# Side-chain changes in a nanobody against a DUF5666 protein

The target is a DUF5666 domain-containing protein from Planctomycetota, possibly just one domain of it: MSDAPIITGPKSVGVLNKEDDGMVTLKVPGTDYQFKLVPKGETTSSNGEMISGIISAQAERVDVITAGGKFVEPVYGRPRRVQGMITGGDVAANVIIVNAGGAVVHAKLMDLQKAGDFMIGQNVSFDVKPGSTFELSK

The starting binder is a nanobody (VHH): QVQLQESGGGLVQPGGSLRLSCIASGRGLITGFMGWFRQVPGKERTFVSGIDWRDDKIYYVNSVKGRFTISRDRAKNTVYLQMNSLKPEDTAVYYCAALVGKDGLWYWGQGTQVTVSS

Numbering is sequential along each chain and follows no antibody scheme. In the starting model, binder Phe33 in CDR1 and Asp52, Arg54 and Tyr59 in CDR2 gather around the target loop from Pro29 to Asp32, while CDR3 reaches target Gly102. Target Val13, Val15 and Met50 offer nonpolar surface, and target Lys11 and Glu49 meet polar residues of the binder's framework.

All structures and binding effects here, however plausible, are computed rather than measured. Each mutant makes one change to the working design, the best so far, and is compared with it.

## 1. Leu99 to Ser

What happens when binder Leu99, which rests against target Gly102, becomes a small, polar serine?

Predicted binding is about the same, so the working design keeps leucine. Serine only grazes target Pro29, the binder shifts, and the backbone hydrogen bond between binder Gly104 and target Gly102 is lost. Leucine's packing apparently contributes little.

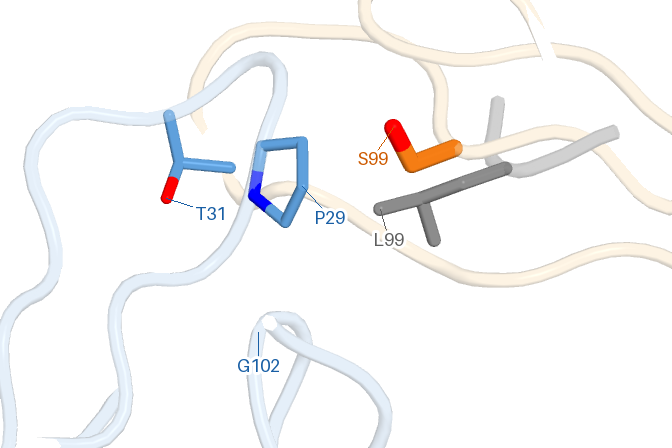
Leu99 to Ser, with the old side chain in gray, the new one in orange, and target Pro29, Thr31 and Gly102 in blue. These views use one predicted model apiece and draw its polar contacts as dashes; the description keeps to bonds found in a majority of the models.

## 2. Gly32 to Arg

Binder Gly32 in CDR1 hardly reaches target Gly30. What does a long, charged arginine do here?

Predicted binding is improved, and Arg32 joins the working design. It lies against target Gly30 and hydrogen-bonds to its backbone. The binder also shifts, letting its Trp106 bond to the backbone of target Gly102. Either the new grip on the loop or the repositioning could explain the gain.

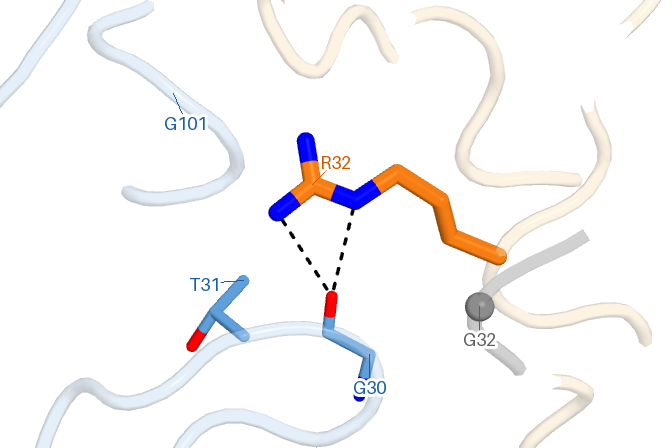
Gly32 to Arg, with target Gly30, Thr31 and Gly101.

## 3. Leu105 to His

In CDR3, binder Leu105 touches target Met85 and Asn99. How does a more polar histidine compare?

Computed binding holds roughly steady, and leucine stays. Histidine leans on target Lys70 and hydrogen-bonds to target Asn99, probably trading one set of contacts for another of similar worth.

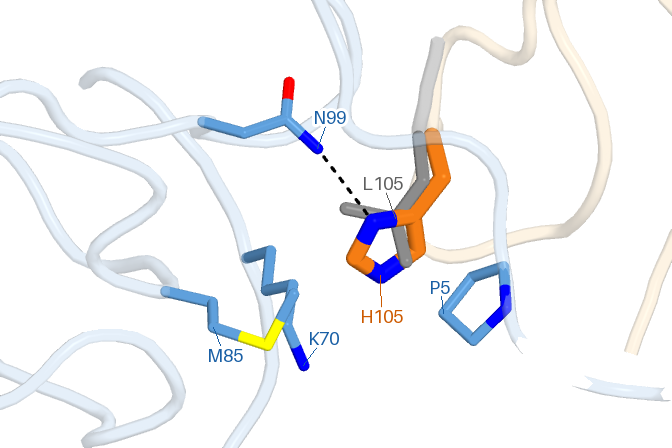
Leu105 to His, with target Lys70, Met85 and Asn99.

## 4. Asp52 to Phe

Binder Asp52 hydrogen-bonds to the backbone of target Gly30. What if an aromatic ring takes its place?

The predicted loss is large, and Asp52 is kept. The mutant cannot be placed reliably on the target, so there are no new contacts to interpret. A bulky, nonpolar ring may fit poorly beside the loop's polar backbone.

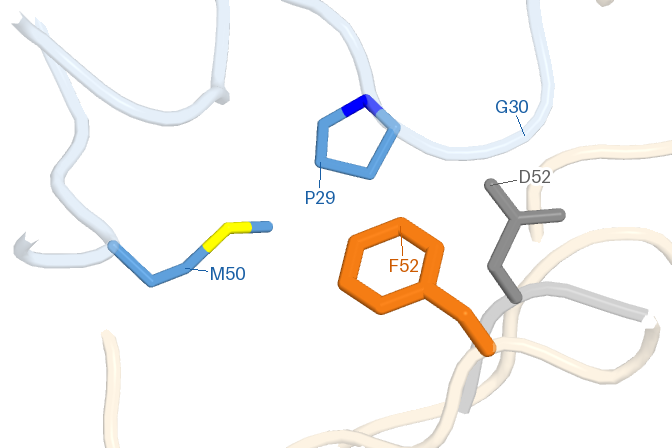
Asp52 to Phe, with target Pro29, Gly30 and Met50.

## 5. Arg32 to Asn

Binder Arg32 sits against target Gly30 and bonds to its backbone. How does a shorter, neutral asparagine fare?

Predicted binding is essentially unchanged, and Arg32 remains. Asparagine makes the same contacts with target Gly30, although a salt bridge between binder Asp103 and target Lys70 disappears. A polar group that reaches the loop seems sufficient, with or without a charge.

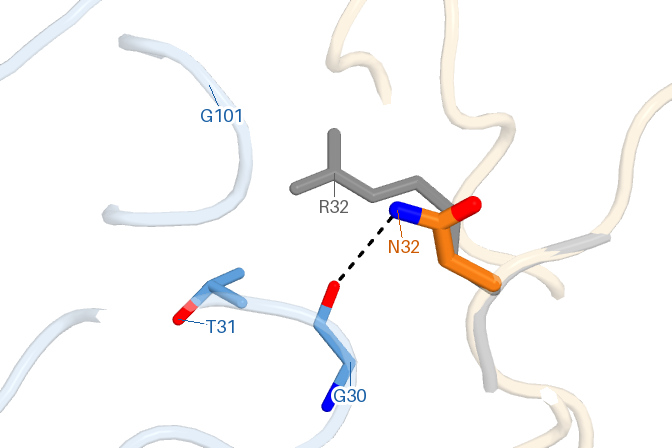
Arg32 to Asn, with target Gly30, Thr31 and Gly101.

## 6. Leu99 to Arg

Binder Leu99 in CDR3 now touches target Gly30 and Gly102. What follows when it becomes arginine?

Computed binding goes up sharply, and Arg99 is carried forward. It lies along target Gly30 and Thr31 and hydrogen-bonds to the backbone of target Pro29. The binder resettles, and its Arg32 and Arg54 give up their bonds to target Gly30. Arginine probably suits this spot because its long stem can pack along the loop while its tip donates a hydrogen bond, which leucine cannot do.

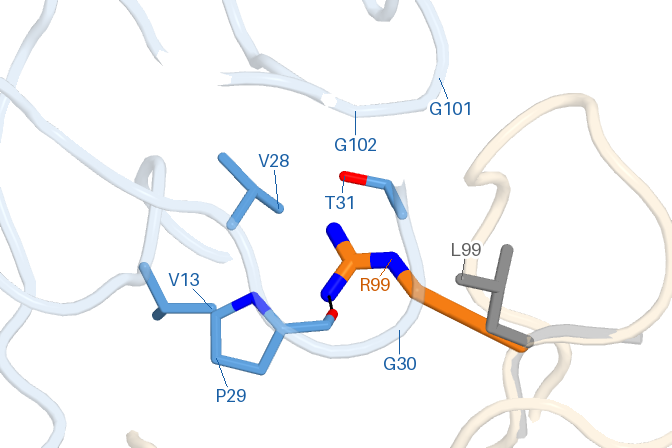
Leu99 to Arg, with the old binder laid onto the new pose near target Pro29, Gly30, Thr31 and Gly102.

## 7. Asp52 to Glu

Binder Asp52 still bonds to the backbone of target Gly30. Does lengthening the acid by one carbon matter?

There is little predicted change, so aspartate stays. Glutamate loses that hydrogen bond and rests on target Pro29. The bond itself therefore looks replaceable, at least while the side chain remains acidic.

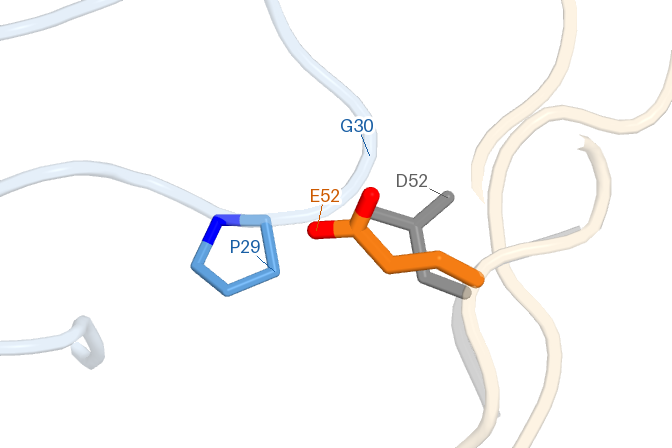
Asp52 to Glu, with target Pro29 and Gly30.

## 8. Arg99 to Ser

Binder Arg99 covers target Gly30 and Thr31 and bonds to the backbone of target Pro29. What does serine do in its place?

Predicted binding is greatly reduced, and arginine is retained. Serine finds no lasting contact with the target, and the binder shifts, separating its Tyr59 from target Pro29. This agrees with the first mutant: serine can match leucine, but seems too short to do arginine's work.

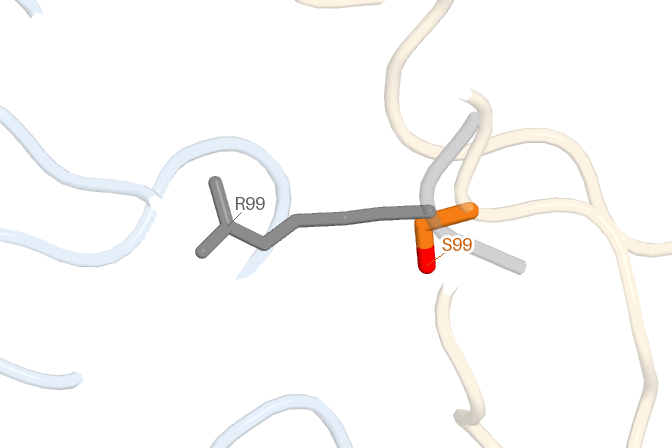
Arg99 to Ser, with the old binder laid onto the new pose and no target residue close enough to draw.

## 9. Asp52 to Val

What if binder Asp52, with its bond to the backbone of target Gly30, becomes a compact, nonpolar valine?

Computed binding goes down steeply, and Asp52 stays. Valine touches target Pro29, while binder Arg54 loses its salt bridge to target Asp32. Glutamate makes the same proline contact without penalty, which suggests that charge or polarity matters here, perhaps by organizing the neighboring CDR2 residues.

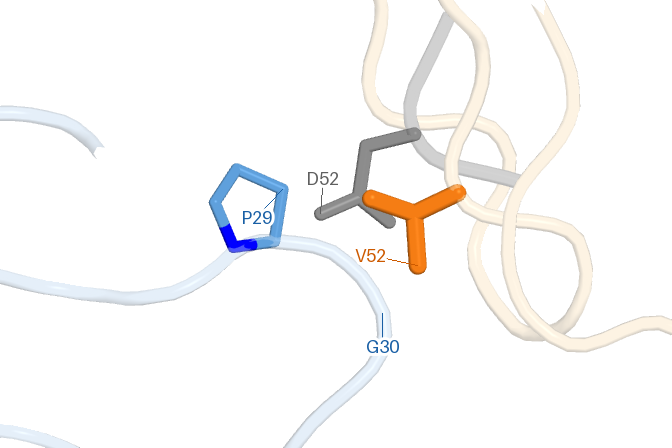
Asp52 to Val, with target Pro29 and Gly30.

## 10. Gly104 to Ser

Binder Gly104 in CDR3 only brushes target Thr31, Gly101 and Gly102. What comes of adding a small side chain?

The result is a predicted gain, and Ser104 enters the working design. It nestles against target Thr31 and Tyr33, while binder Arg99 moves its hydrogen bond from the backbone of target Pro29 to that of target Gly101. Serine likely fills a small gap that glycine leaves open.

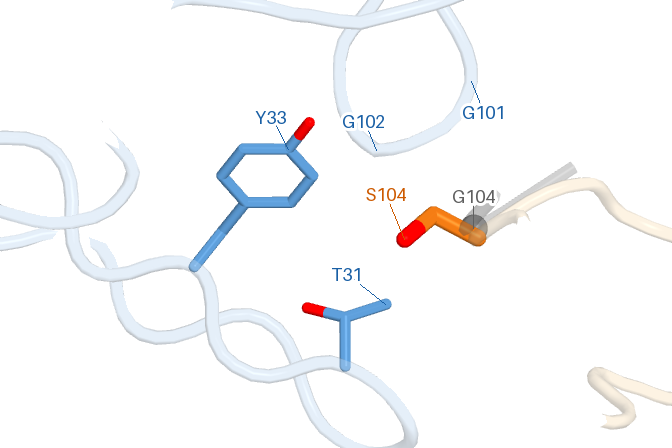
Gly104 to Ser, with target Thr31, Tyr33, Gly101 and Gly102.

## 11. Ser104 to Arg

Binder Ser104 fits against target Thr31 and Tyr33. How does the much larger arginine behave there?

Predicted binding is strongly reduced, so serine remains. Arginine keeps both contacts, reaches target Gly101 and hydrogen-bonds to target Tyr33. Elsewhere, however, binder Phe33 leaves target Met50, and binder Lys65 loses a salt bridge to target Glu49. The local contacts do not explain the loss, but making room for arginine may disturb the wider interface.

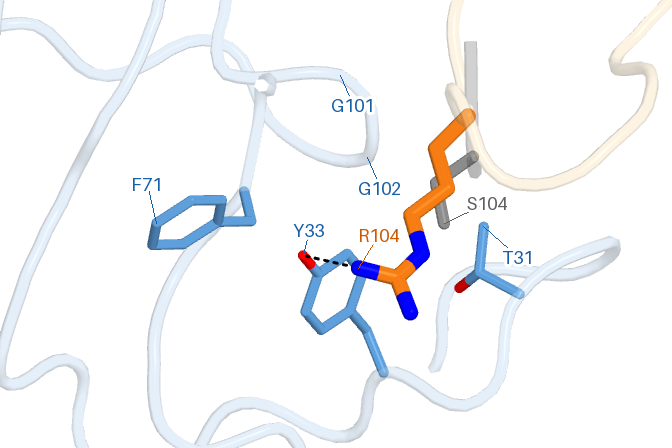
Ser104 to Arg, with target Thr31, Tyr33 and Gly101.

## 12. Phe33 to Ser

The ring of binder Phe33 lies against target Pro29 and Met50. What is the effect of exchanging it for a hydroxyl group?

A large predicted loss follows, and Phe33 is kept. No dependable arrangement of the complex emerges. Serine presumably cannot cover the nonpolar surface that proline and methionine offer to an aromatic ring.

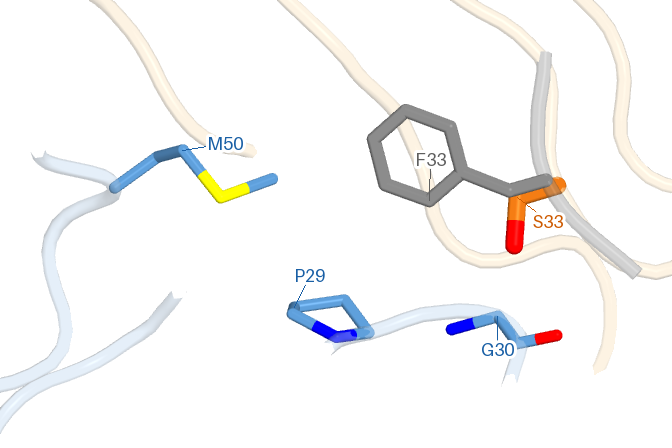
Phe33 to Ser, with the mutant laid onto the earlier design's pose beside target Pro29, Gly30 and Met50.

## 13. Arg99 to Pro

Binder Arg99 now runs along target Gly30 and Thr31 and bonds to the backbone of target Gly101. How does a rigid proline compare?

Computed binding falls a long way, leaving Arg99 in place. The mutant's position on the target is too uncertain to assign contacts. Proline lacks arginine's reach and hydrogen-bond donors, and it may also distort CDR3.

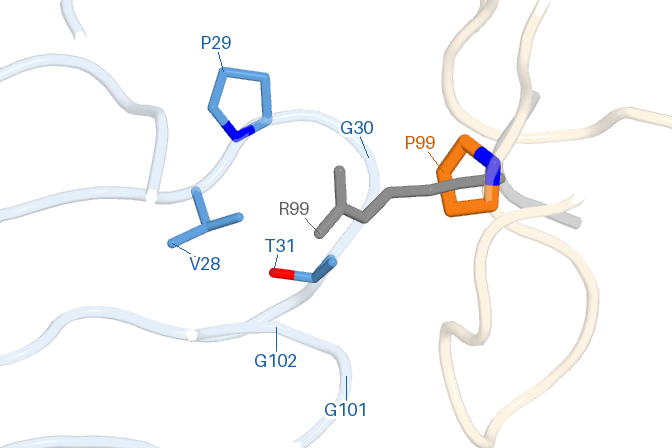
Arg99 to Pro, with the mutant laid onto the earlier design's pose beside target Gly30, Thr31 and Gly101.

## 14. Arg54 to Leu

Binder Arg54 forms a salt bridge with target Asp32. What happens when leucine removes the charge?

Predicted binding barely moves, and the working design keeps Arg54. Leucine has no persistent contact with the target, but binder Arg32 takes over the salt bridge to target Asp32. This handover may mask the cost of the change.

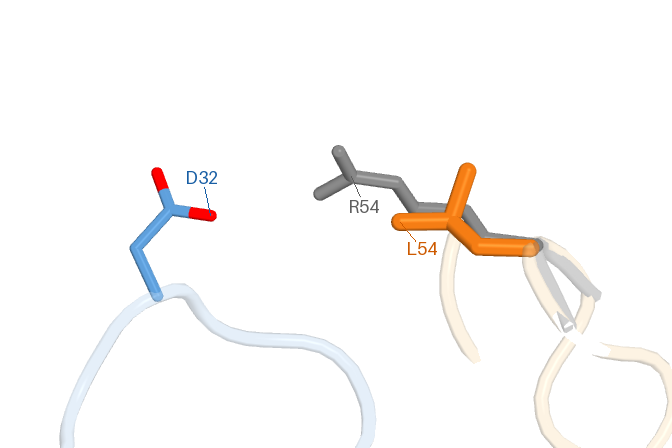
Arg54 to Leu, with target Asp32.

## 15. Arg99 to Ile

What does a branched, nonpolar isoleucine do in place of binder Arg99, which contacts target Gly30, Thr31 and the backbone of Gly101?

Predicted binding is reduced, and arginine stays. Isoleucine only skims target Val28, Pro29 and Thr31. The binder shifts, and its Ser104 loses contact with target Thr31. Nonpolar bulk seems an incomplete substitute for a long side chain with a polar tip.

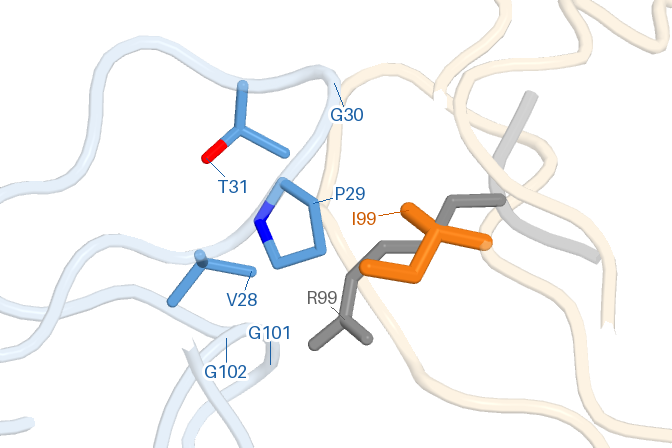
Arg99 to Ile, with target Val28, Pro29, Gly30, Thr31 and Gly101.

## 16. Tyr59 to Arg

Binder Tyr59 spans target Val15, Pro29 and Met50. How does arginine fare on this patch?

The change brings a large predicted loss, and tyrosine is retained. The model gives no trustworthy placement for the mutant. A flexible, charged side chain is probably a poor match for these nonpolar partners.

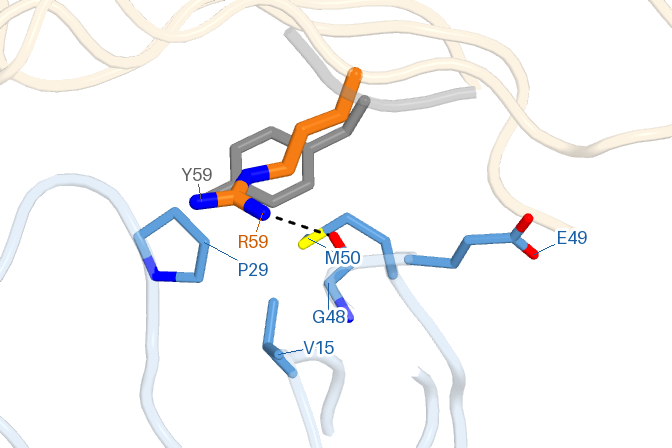
Tyr59 to Arg, with target Val15, Pro29 and Met50.

## 17. Tyr59 to Met

What if binder Tyr59, resting on target Val15, Pro29 and Met50, becomes a nonpolar methionine?

Computed binding goes down sharply, and Tyr59 stays. Methionine touches target Pro29 and Met50 but misses Val15. The binder shifts, and its Arg99 no longer lies against target Gly30 and Thr31. Nonpolar character alone appears insufficient, and the broad, rigid ring may help set the binder's orientation.

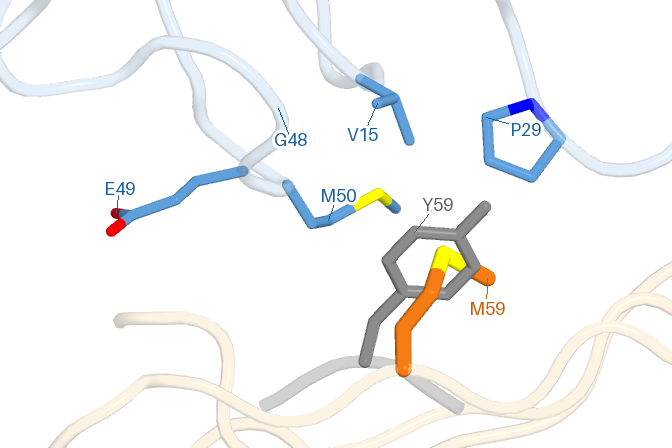
Tyr59 to Met, with target Val15, Pro29 and Met50.

## The final design

The best design comes from mutant 10 and carries Gly32 to Arg, Leu99 to Arg and Gly104 to Ser. Its predicted binding is greatly improved over the start, and its interface is modelled with confidence.

Its sequence is: QVQLQESGGGLVQPGGSLRLSCIASGRGLITRFMGWFRQVPGKERTFVSGIDWRDDKIYYVNSVKGRFTISRDRAKNTVYLQMNSLKPEDTAVYYCAARVGKDSLWYWGQGTQVTVSS

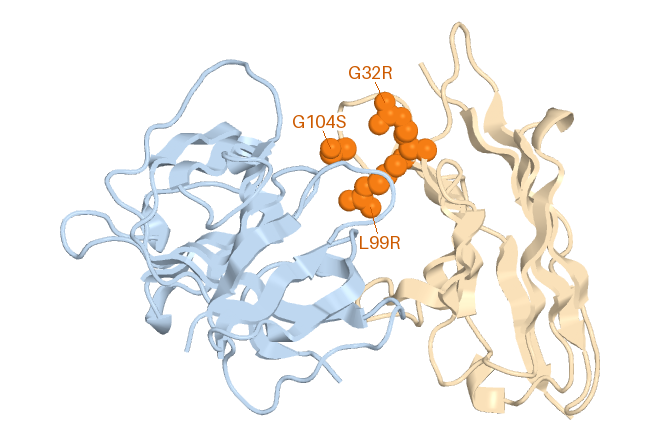
The whole final complex, with the target in pale blue, the binder in pale orange and the side chains that differ from the start as orange spheres.

## What this target wants from a binder

The predictions favor aromatic rings at binder positions 33 and 59, covering target Pro29 and Met50, with Tyr59 also reaching target Val15. At binder position 99 they favor arginine, which can lie along target Gly30 and Thr31 while bonding to nearby backbone. A small serine suits binder position 104, beside target Thr31 and Tyr33.

Other binder positions allow some choice. Position 32 accepts arginine or asparagine, position 52 either acid, and position 105 leucine or histidine. Binder Arg54 appears replaceable, at least when another arginine can pair with target Asp32.

The predictions argue against removing either of the binder's two key rings, placing a nonpolar residue at position 52, or using a short or nonpolar one at 99. They also disfavor a bulky arginine at 104, where extra local contacts come with losses elsewhere in the interface.